# Side-chain chemistry at the interface of a minibinder and an archaeal nucleotidyltransferase domain

A helical tryptophan, lying among other aromatic residues and near a group of charged side chains, marked the site studied here. The target was a nucleotidyltransferase domain-containing protein from Candidatus Bathyarchaeota archaeon, and the binder was a helical protein of 83 residues. All structures and binding outcomes were computed, and none was measured experimentally.

Target sequence: MNYGRKRLEQLKNYRQIAQKVKEIVQKRLGNVEVYVFGSVIENKATASSDIDLLIITENIEKEEAQKLKAAIIESIDAPIELHITSKSSFENWYKKFITKMEKIA

Starting binder sequence: SRRERKEHERRAALRVLDAVAANPRMTKADLHEAVKRELGPSYAGKTQKKLFYVLFKAISREREAGNDAILKPAARFAEIALQ

Initially, the binder's third helix laid Phe56 against target Trp93, Tyr94, Phe97 and Ile98, while its Lys57 and Glu64 formed salt bridges nearby. Each variant was made from, and compared with, the best design up to that point, termed the parent. All mutations were in the binder.

## 1. Ala75Asp/Leu82Asn

Ala75 and Leu82, both in helix 4, had no stable contact with the target. When Ala75Asp/Leu82Asn was introduced, predicted binding declined, and the starting design remained the parent. Neither new side chain engaged the target, although binder Glu64 gained packing against target Tyr94. The contacts did not explain the decline.

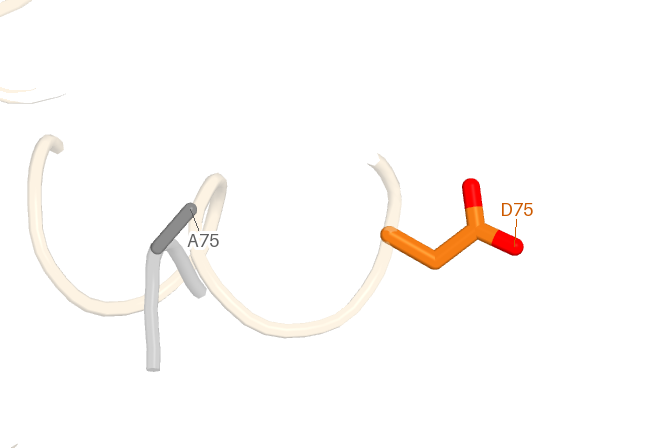
Ala75Asp with the old binder overlaid on the new pose, old side chain gray and new orange; target residues, blue in these close-ups, are too distant to appear. Each close-up shows one of several predicted models, with close polar atoms joined by dashes; the text counts only contacts that most of the models share.

## 2. Gln48Pro/Ala75Asp/Leu82Asn

The same mutations were combined with a proline at Gln48, a helix 3 residue also lacking steady target contact. The predicted affinity exceeded that of the parent, and all three mutations were carried forward.

Pro48 and Asp75 made no lasting contact, and Asn82 only grazed target Lys96 and Phe97. Elsewhere, binder Arg2 and Lys6 formed salt bridges with target Asp50, and Arg2 packed against target Pro79. Binder Lys28 and Leu31 lost their packing with target Phe97, and Lys49 its bridge to target Glu42. Only the proline distinguished this variant from the first, so it presumably acted indirectly, perhaps by restricting the backbone in a way that brought helix 1 to the target.

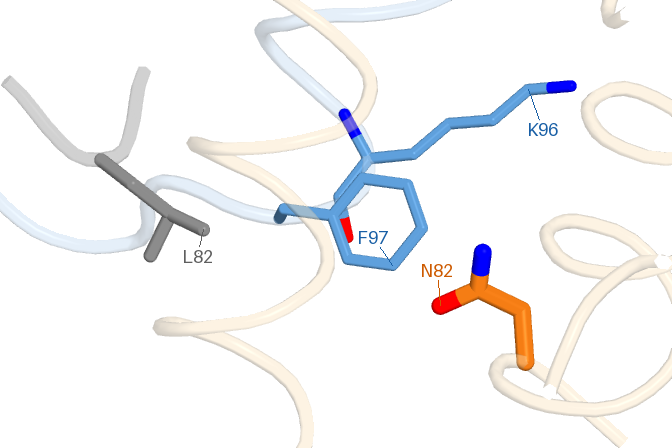
Leu82Asn beside target Lys96 and Phe97, with the old binder overlaid on the new pose.

## 3. Lys57Arg/Arg61Asn/Gly66Glu

In helix 3, Lys57 and Arg61 formed salt bridges with target Asp52 and Glu81, respectively, while Gly66 in the following loop brushed target Lys62. Introduced together, the mutations were predicted to be roughly neutral and were not retained. Arg57 bridged both Asp50 and Asp52, Asn61 hydrogen-bonded to Glu81, and Glu66 packed against Lys62. Binder Arg2 also gained a bridge to Glu81, so the acidic patch seemed to accept alternative arrangements of basic partners.

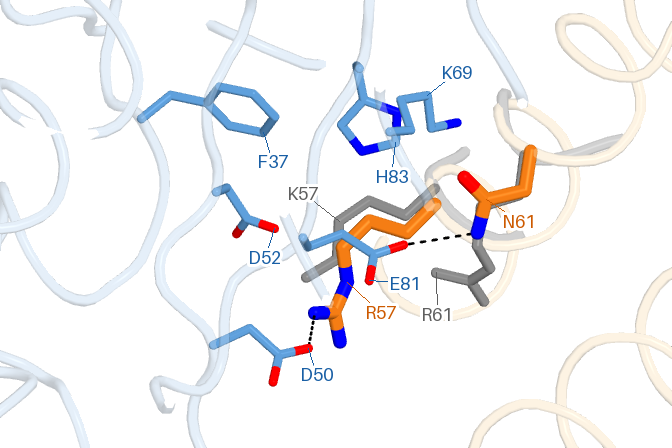
Lys57Arg and Arg61Asn near target Asp50, Asp52 and Glu81.

## 4. Ser60Arg/Phe77Tyr

Ser60 in helix 3 hydrogen-bonded to target Trp93 and packed against Tyr94, and Phe77 in helix 4 rested on target Trp93 and Phe97. Relative to the parent, the pair was predicted to be strongly detrimental. Arg60 reached target Glu81, Leu82 and His83, but lost the Trp93 bond and approached the like charge of Lys69. Tyr77 retained only Phe97, and binder Glu64 lost its hydrogen bond to His83. The long arginine may have crowded a site suited to serine, although the tyrosine could also have contributed.

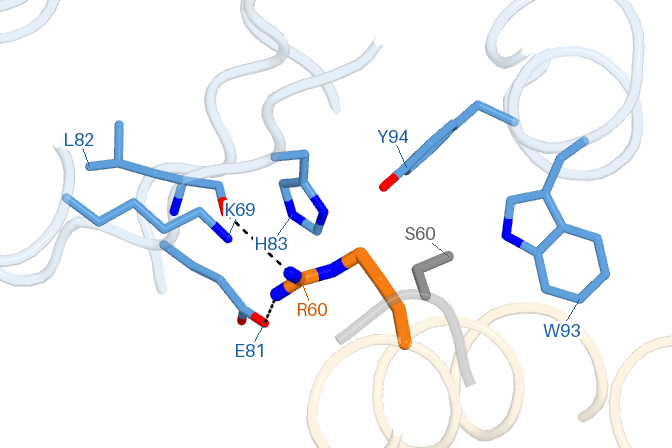
Ser60Arg among target Lys69, Glu81, His83, Trp93 and Tyr94.

## 5. Ser42Asp/Lys49Asp/Arg63Pro

Ser42 lay in a loop without steady target contact. In helix 3, Lys49 hydrogen-bonded to target Thr99, while Arg63 packed against target Trp93 and made a backbone hydrogen bond with Lys62. Put simply, this variant was predicted to stick much less tightly. The binder adopted another pose, with none of the new residues engaged. Proline lacks an amide hydrogen and may have distorted this contact-rich part of the helix.

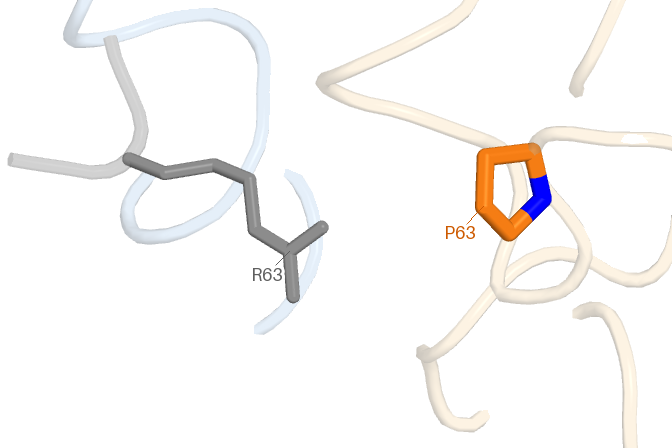
Arg63Pro with the old binder overlaid on the new pose and no target residue close enough to draw.

## 6. Tyr53Ser/Phe56Tyr/Ala81Met

Tyr53 in helix 3 packed against target Phe37, Phe56 occupied the aromatic patch, and Ala81 in helix 4 met target Phe97. With these mutations, predicted binding fell sharply. No reliable pose emerged, so new contacts could not be assigned. Removing a ring, adding a hydroxyl at a hydrophobic surface and enlarging a small packing residue were all plausible causes.

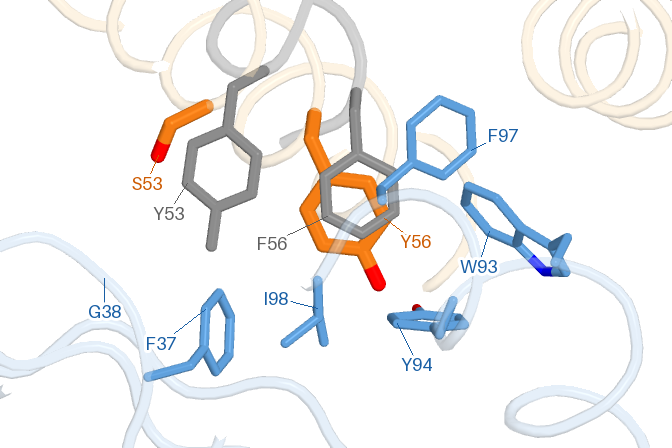
Phe56Tyr and Tyr53Ser with target Phe37, Trp93, Tyr94, Phe97 and Ile98.

## 7. Arg2Glu/Phe56Met

Arg2 in helix 1 bridged target Asp50 and lay against Pro79, while Phe56 covered the aromatic patch. The computed affinity of the variant trailed that of the parent. The pose changed, and neither replacement held a contact. Glutamate would be expected to repel Asp50, and flexible methionine may have been a poor substitute for a flat ring.

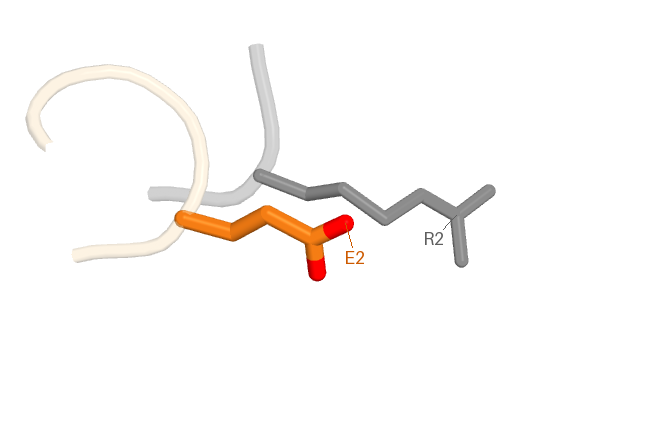
Arg2Glu with the old binder overlaid on the new pose and no target residue within drawing range.

## 8. Arg2Lys/Phe77Leu

These mutations preserved the charge of Arg2, the partner of target Asp50, and the hydrophobicity of Phe77, which met target Trp93 and Phe97. Together they were a large setback for predicted binding. The binder docked differently, leaving both positions disengaged. Shape therefore appeared to matter at one or both sites, whether the branched guanidinium group or the aromatic ring.

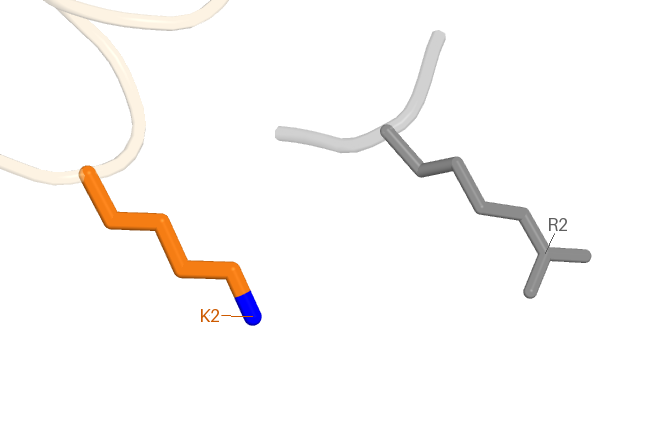
Arg2Lys with the old binder overlaid on the new pose and no nearby target residue.

## 9. Arg5Ser/Ala78Phe

Arg5 in helix 1 only skimmed target Ser48, whereas Ala78 in helix 4 packed against target Trp93 and Phe97. The pair was predicted to be about neutral, and the parent was kept. Ser5 made no stable contact, and Phe78 lay against target Lys96 and Phe97. Binder Phe77 lost Trp93, while Arg63 gained a hydrogen bond to target Ser89. The added ring seemed to redistribute packing without improving it.

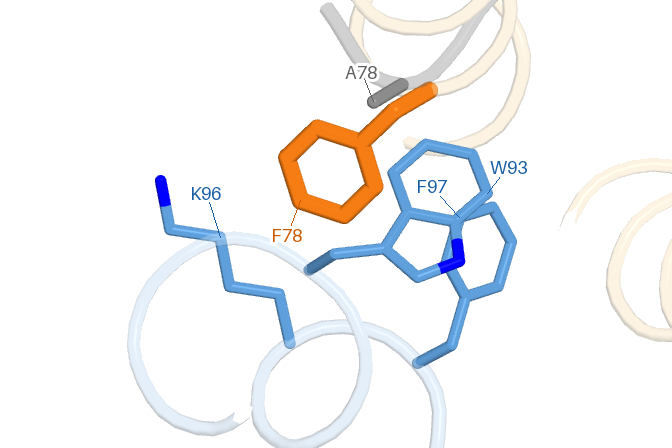
Ala78Phe beside target Trp93, Lys96 and Phe97.

## 10. Arg2Asn/Ala65Ser/Phe77Met

Arg2 contacted target Asp50 and Pro79, Ala65 in helix 3 grazed target Gln66, and Phe77 rested on target Trp93 and Phe97. In the model, this variant held the target far less tightly. In its altered pose, Asn2 and Ser65 were disengaged and Met77 scarcely reached Phe97. As in variant 8, the arginine and the ring were lost together, so their contributions could not be separated.

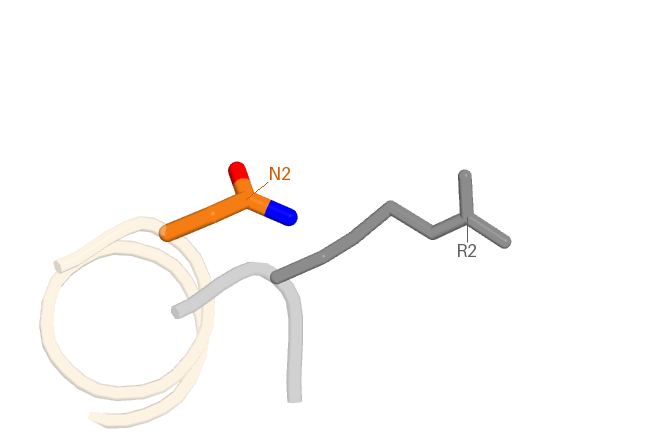
Arg2Asn with the old binder overlaid on the new pose and no target residue near enough to show.

## 11. Arg2Gln/Lys6Arg/Glu64Leu

Arg2 bridged target Asp50, and Lys6 bridged both Asp50 and Glu81. Glu64 in helix 3 paired with target Lys69 and hydrogen-bonded to His83 and Tyr94. When all three were replaced, predicted binding declined steeply. The binder moved to another pose in which none made steady contact. Leucine could supply none of the glutamate's polar bonds, which probably compounded the loss of charge at position 2.

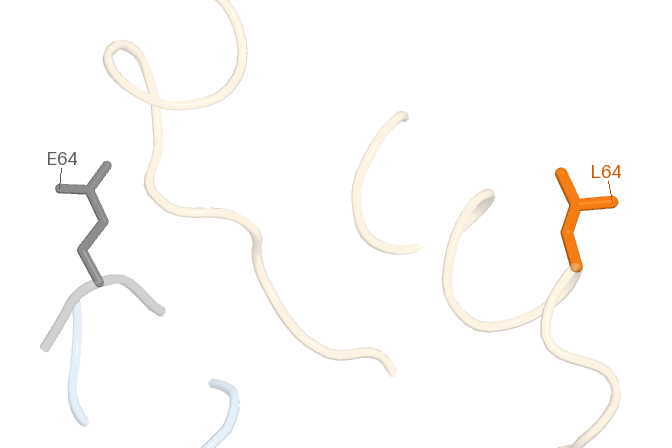
Glu64Leu with the old binder overlaid on the new pose and no target residue in range.

## 12. Lys6Asn/Phe56Ile/Arg63Glu

Lys6 paired with target Asp50 and Glu81, Phe56 sat on the aromatic patch, and Arg63 contacted target Lys62 and Trp93. The predicted affinity of this combination fell far short of the parent's. The pose changed, and all three positions lost contact. Isoleucine is smaller than phenylalanine and less favorable in a helix, so it may have both filled the patch poorly and unsettled helix 3.

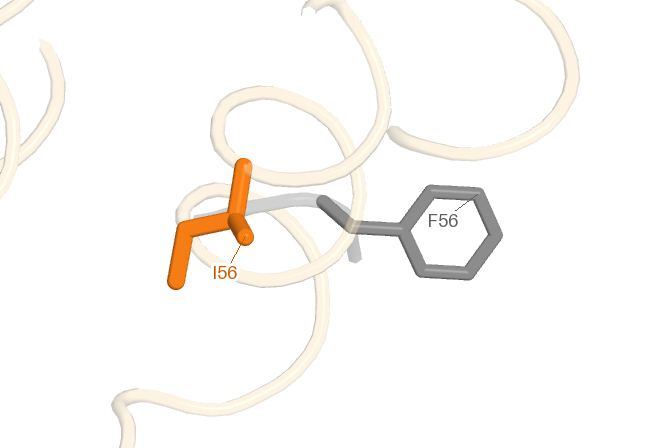
Phe56Ile with the old binder overlaid on the new pose and no target residue close by.

## 13. Ala78Arg/Asn82Gln

In helix 4, Ala78 packed against target Trp93 and Phe97, and Asn82 lightly touched target Lys96 and Phe97. Introduced into this binder, the pair improved predicted binding and gave the new parent. Gln82 hydrogen-bonded to the backbone of Lys96, plausibly because of its additional methylene. Arg78 packed against Trp93, Lys96 and Phe97, despite sharing the lysine's charge. Binder Arg2 also gained a bond to the backbone of target Ile80, while Phe77 lost Trp93. Neither mutation could be credited alone.

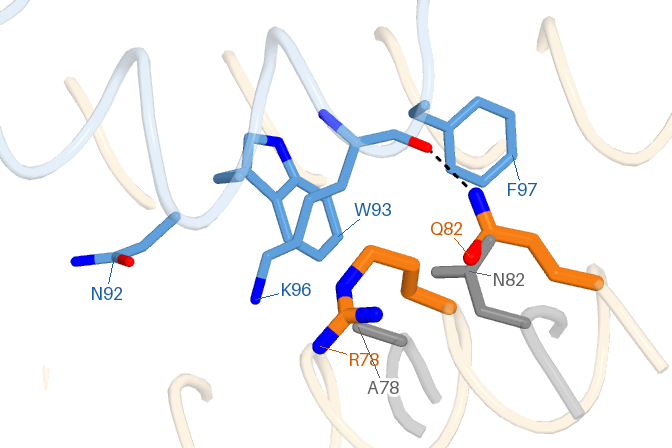
Ala78Arg and Asn82Gln beside target Asn92, Trp93, Lys96 and Phe97.

## 14. Arg5Pro/Glu64Thr/Phe77Tyr

In the new parent, Arg5 bridged target Asp50, Glu64 bonded to target Lys69, His83 and Tyr94, and Phe77 met target Phe97. The mutations were expected to be severely detrimental to binding. The pose shifted, all three positions disengaged, and binder Arg2 lost target Asp50 and Ile80. Threonine was probably too short, as well as uncharged, to replace Glu64, and proline may have disturbed helix 1.

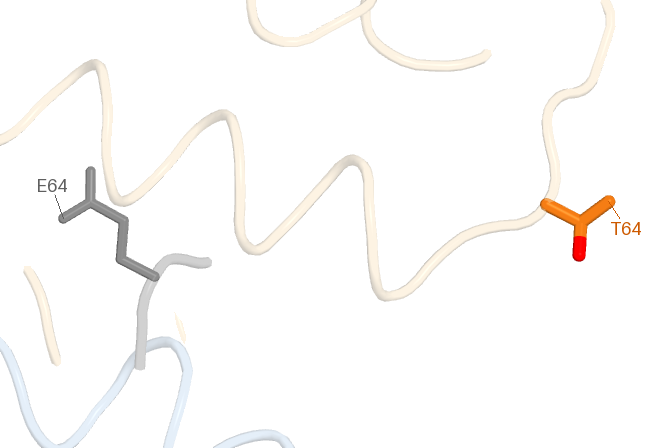
Glu64Thr with the old binder overlaid on the new pose and no target residue within drawing distance.

## 15. Arg63Tyr/Gln82Gly

Arg63 packed against target Trp93, hydrogen-bonded to Ser89 and made a backbone bond with Lys62, while Gln82 bonded to the target's Lys96 backbone. Put simply, the variant was predicted to stick less tightly. Tyr63 kept the backbone bond and packed against Lys62, but left Trp93 and Ser89, and Gly82 made no steady contact. Either loss could have outweighed a new bond from binder Tyr53 to the backbone of target Gly38.

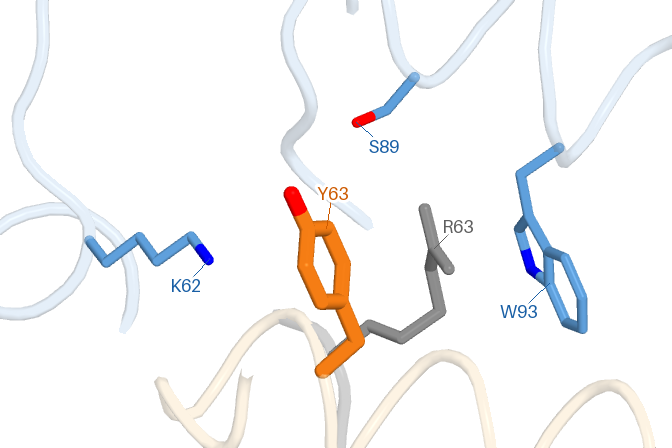
Arg63Tyr with target Lys62, Ser89 and Trp93.

## 16. Lys6Asn/Asp75Trp

Lys6 bridged target Asp50 and Glu81, whereas Asp75 made only marginal contact with target Trp93. When both were mutated, predicted binding held about steady, and the parent was retained. Asn6 merely brushed Glu81, Trp75 remained peripheral, and binder Tyr53 and Lys57 gained contacts with target Gly38 and Phe37, respectively. The Lys6 bridges thus seemed dispensable here, suggesting that the decline in variant 12 owed more to positions 56 or 63.

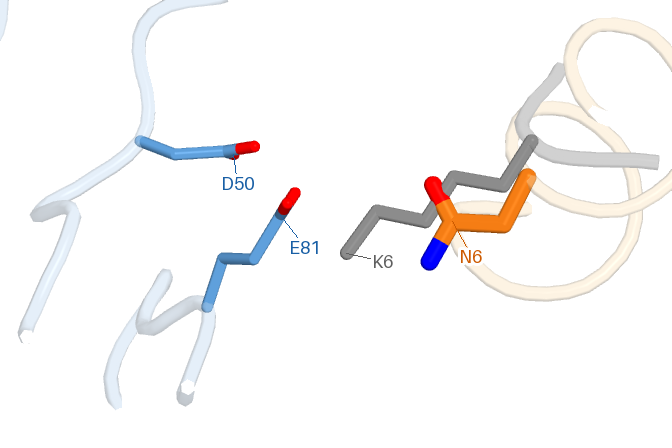
Lys6Asn beside target Asp50 and Glu81.

## 17. Tyr53Trp/Ser60Phe/Arg63His

Along helix 3, Tyr53 met target Phe37 and Phe97, Ser60 met target Trp93 and Tyr94, and Arg63 met target Lys62, Ser89 and Trp93. The modelled affinity after mutation was far below the parent's. Trp53 kept only Phe37, His63 kept Ser89 and Trp93, and Phe60 packed against target His83, Trp93, Tyr94 and Phe97. However, the pose shifted, binder Phe56 lost Trp93, and Lys6 lost its bridges. As in variant 4, bulk at position 60 may have displaced established contacts.

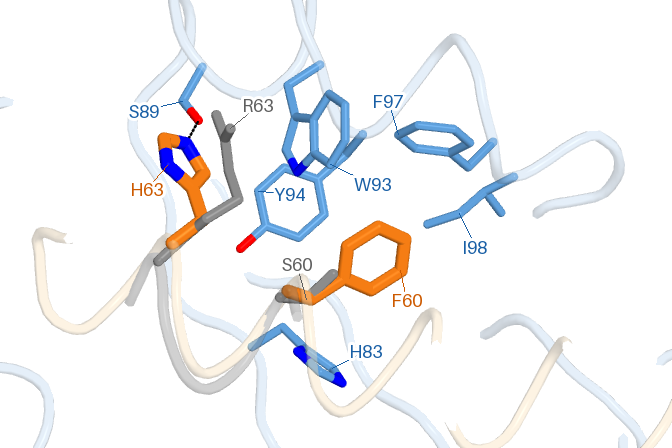
Ser60Phe and Arg63His with target His83, Ser89, Trp93, Tyr94 and Phe97.

## 18. Lys50Glu/Arg63Lys/Arg78Ala

Lys50 in helix 3 had no stable target contact, Arg63 contacted target Lys62, Ser89 and Trp93, and Arg78 lay against target Trp93, Phe97 and the like-charged Lys96. The combination was an improvement for predicted binding and was carried forward. Glu50 remained disengaged, Lys63 kept only the Trp93 packing, and Ala78 fitted against Trp93 and Phe97. Binder Gln82 gained packing with Lys96, although Arg2 approached the like charge of target Arg7. Relief of repulsion near Lys96 was a plausible, but not isolated, cause.

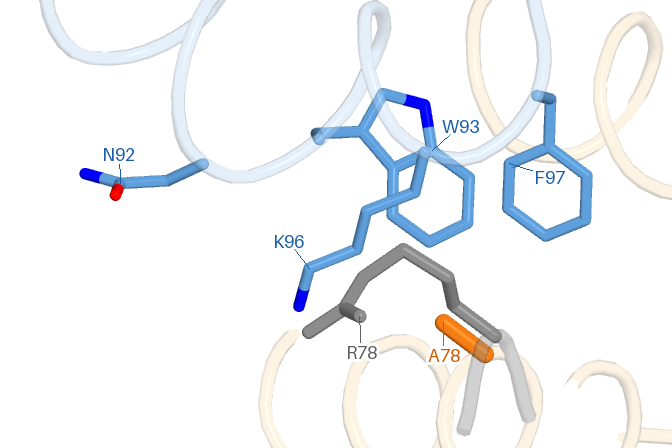
Arg78Ala beside target Asn92, Trp93, Lys96 and Phe97.

## What the predictions favored at this site

Variant 18 was the best design overall, with a confidently modelled interface and predicted binding far better than that of the starting design. It carried Gln48Pro/Lys50Glu/Arg63Lys/Ala75Asp/Leu82Gln.

Final binder sequence: SRRERKEHERRAALRVLDAVAANPRMTKADLHEAVKRELGPSYAGKTPKELFYVLFKAISREKEAGNDAILKPADRFAEIAQQ

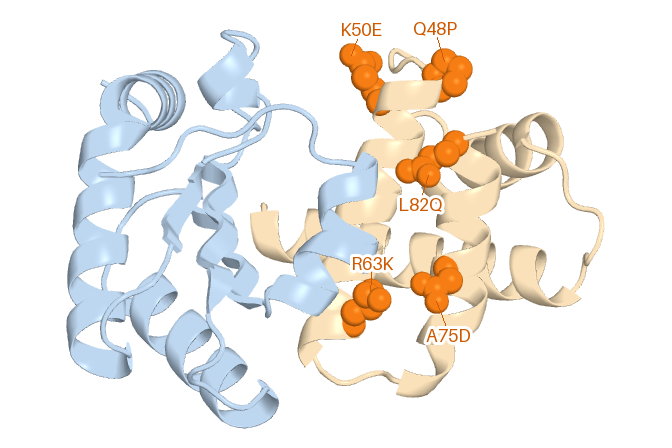
The final complex, with the target pale blue, the binder pale orange and side chains that differ from the start as orange spheres.

At the target's Trp93, Tyr94, Phe97 and Ile98 patch, the predictions favored phenylalanine at binder positions 56 and 77, supported by Ile59, the aliphatic stem of Lys63, and alanines at 74, 78 and 81. Small, hydrogen-bonding Ser60 suited the space beside Trp93, and binder Tyr53 covered target Phe37.

Around this core, they favored complementary polar groups. Binder Arg2, Arg5, Lys6, Lys57 and Arg61 faced target Asp50, Asp52 and Glu81, with Arg2 apparently the least replaceable. Binder Glu64 joined target Lys69, His83 and Tyr94, and Gln82 reached the target's Lys96 backbone. Pro48 appeared to help without touching the target.

The predictions disfavored variants that replaced Arg2, Phe56, Glu64 or Phe77, enlarged Ser60, or placed proline at 5 or 63. Because these mutations always came with others, the individual preferences remained inferences. Added bulk at 75 or 78 offered no clear predicted benefit, and a positive charge beside target Lys96 was tolerated but probably better avoided.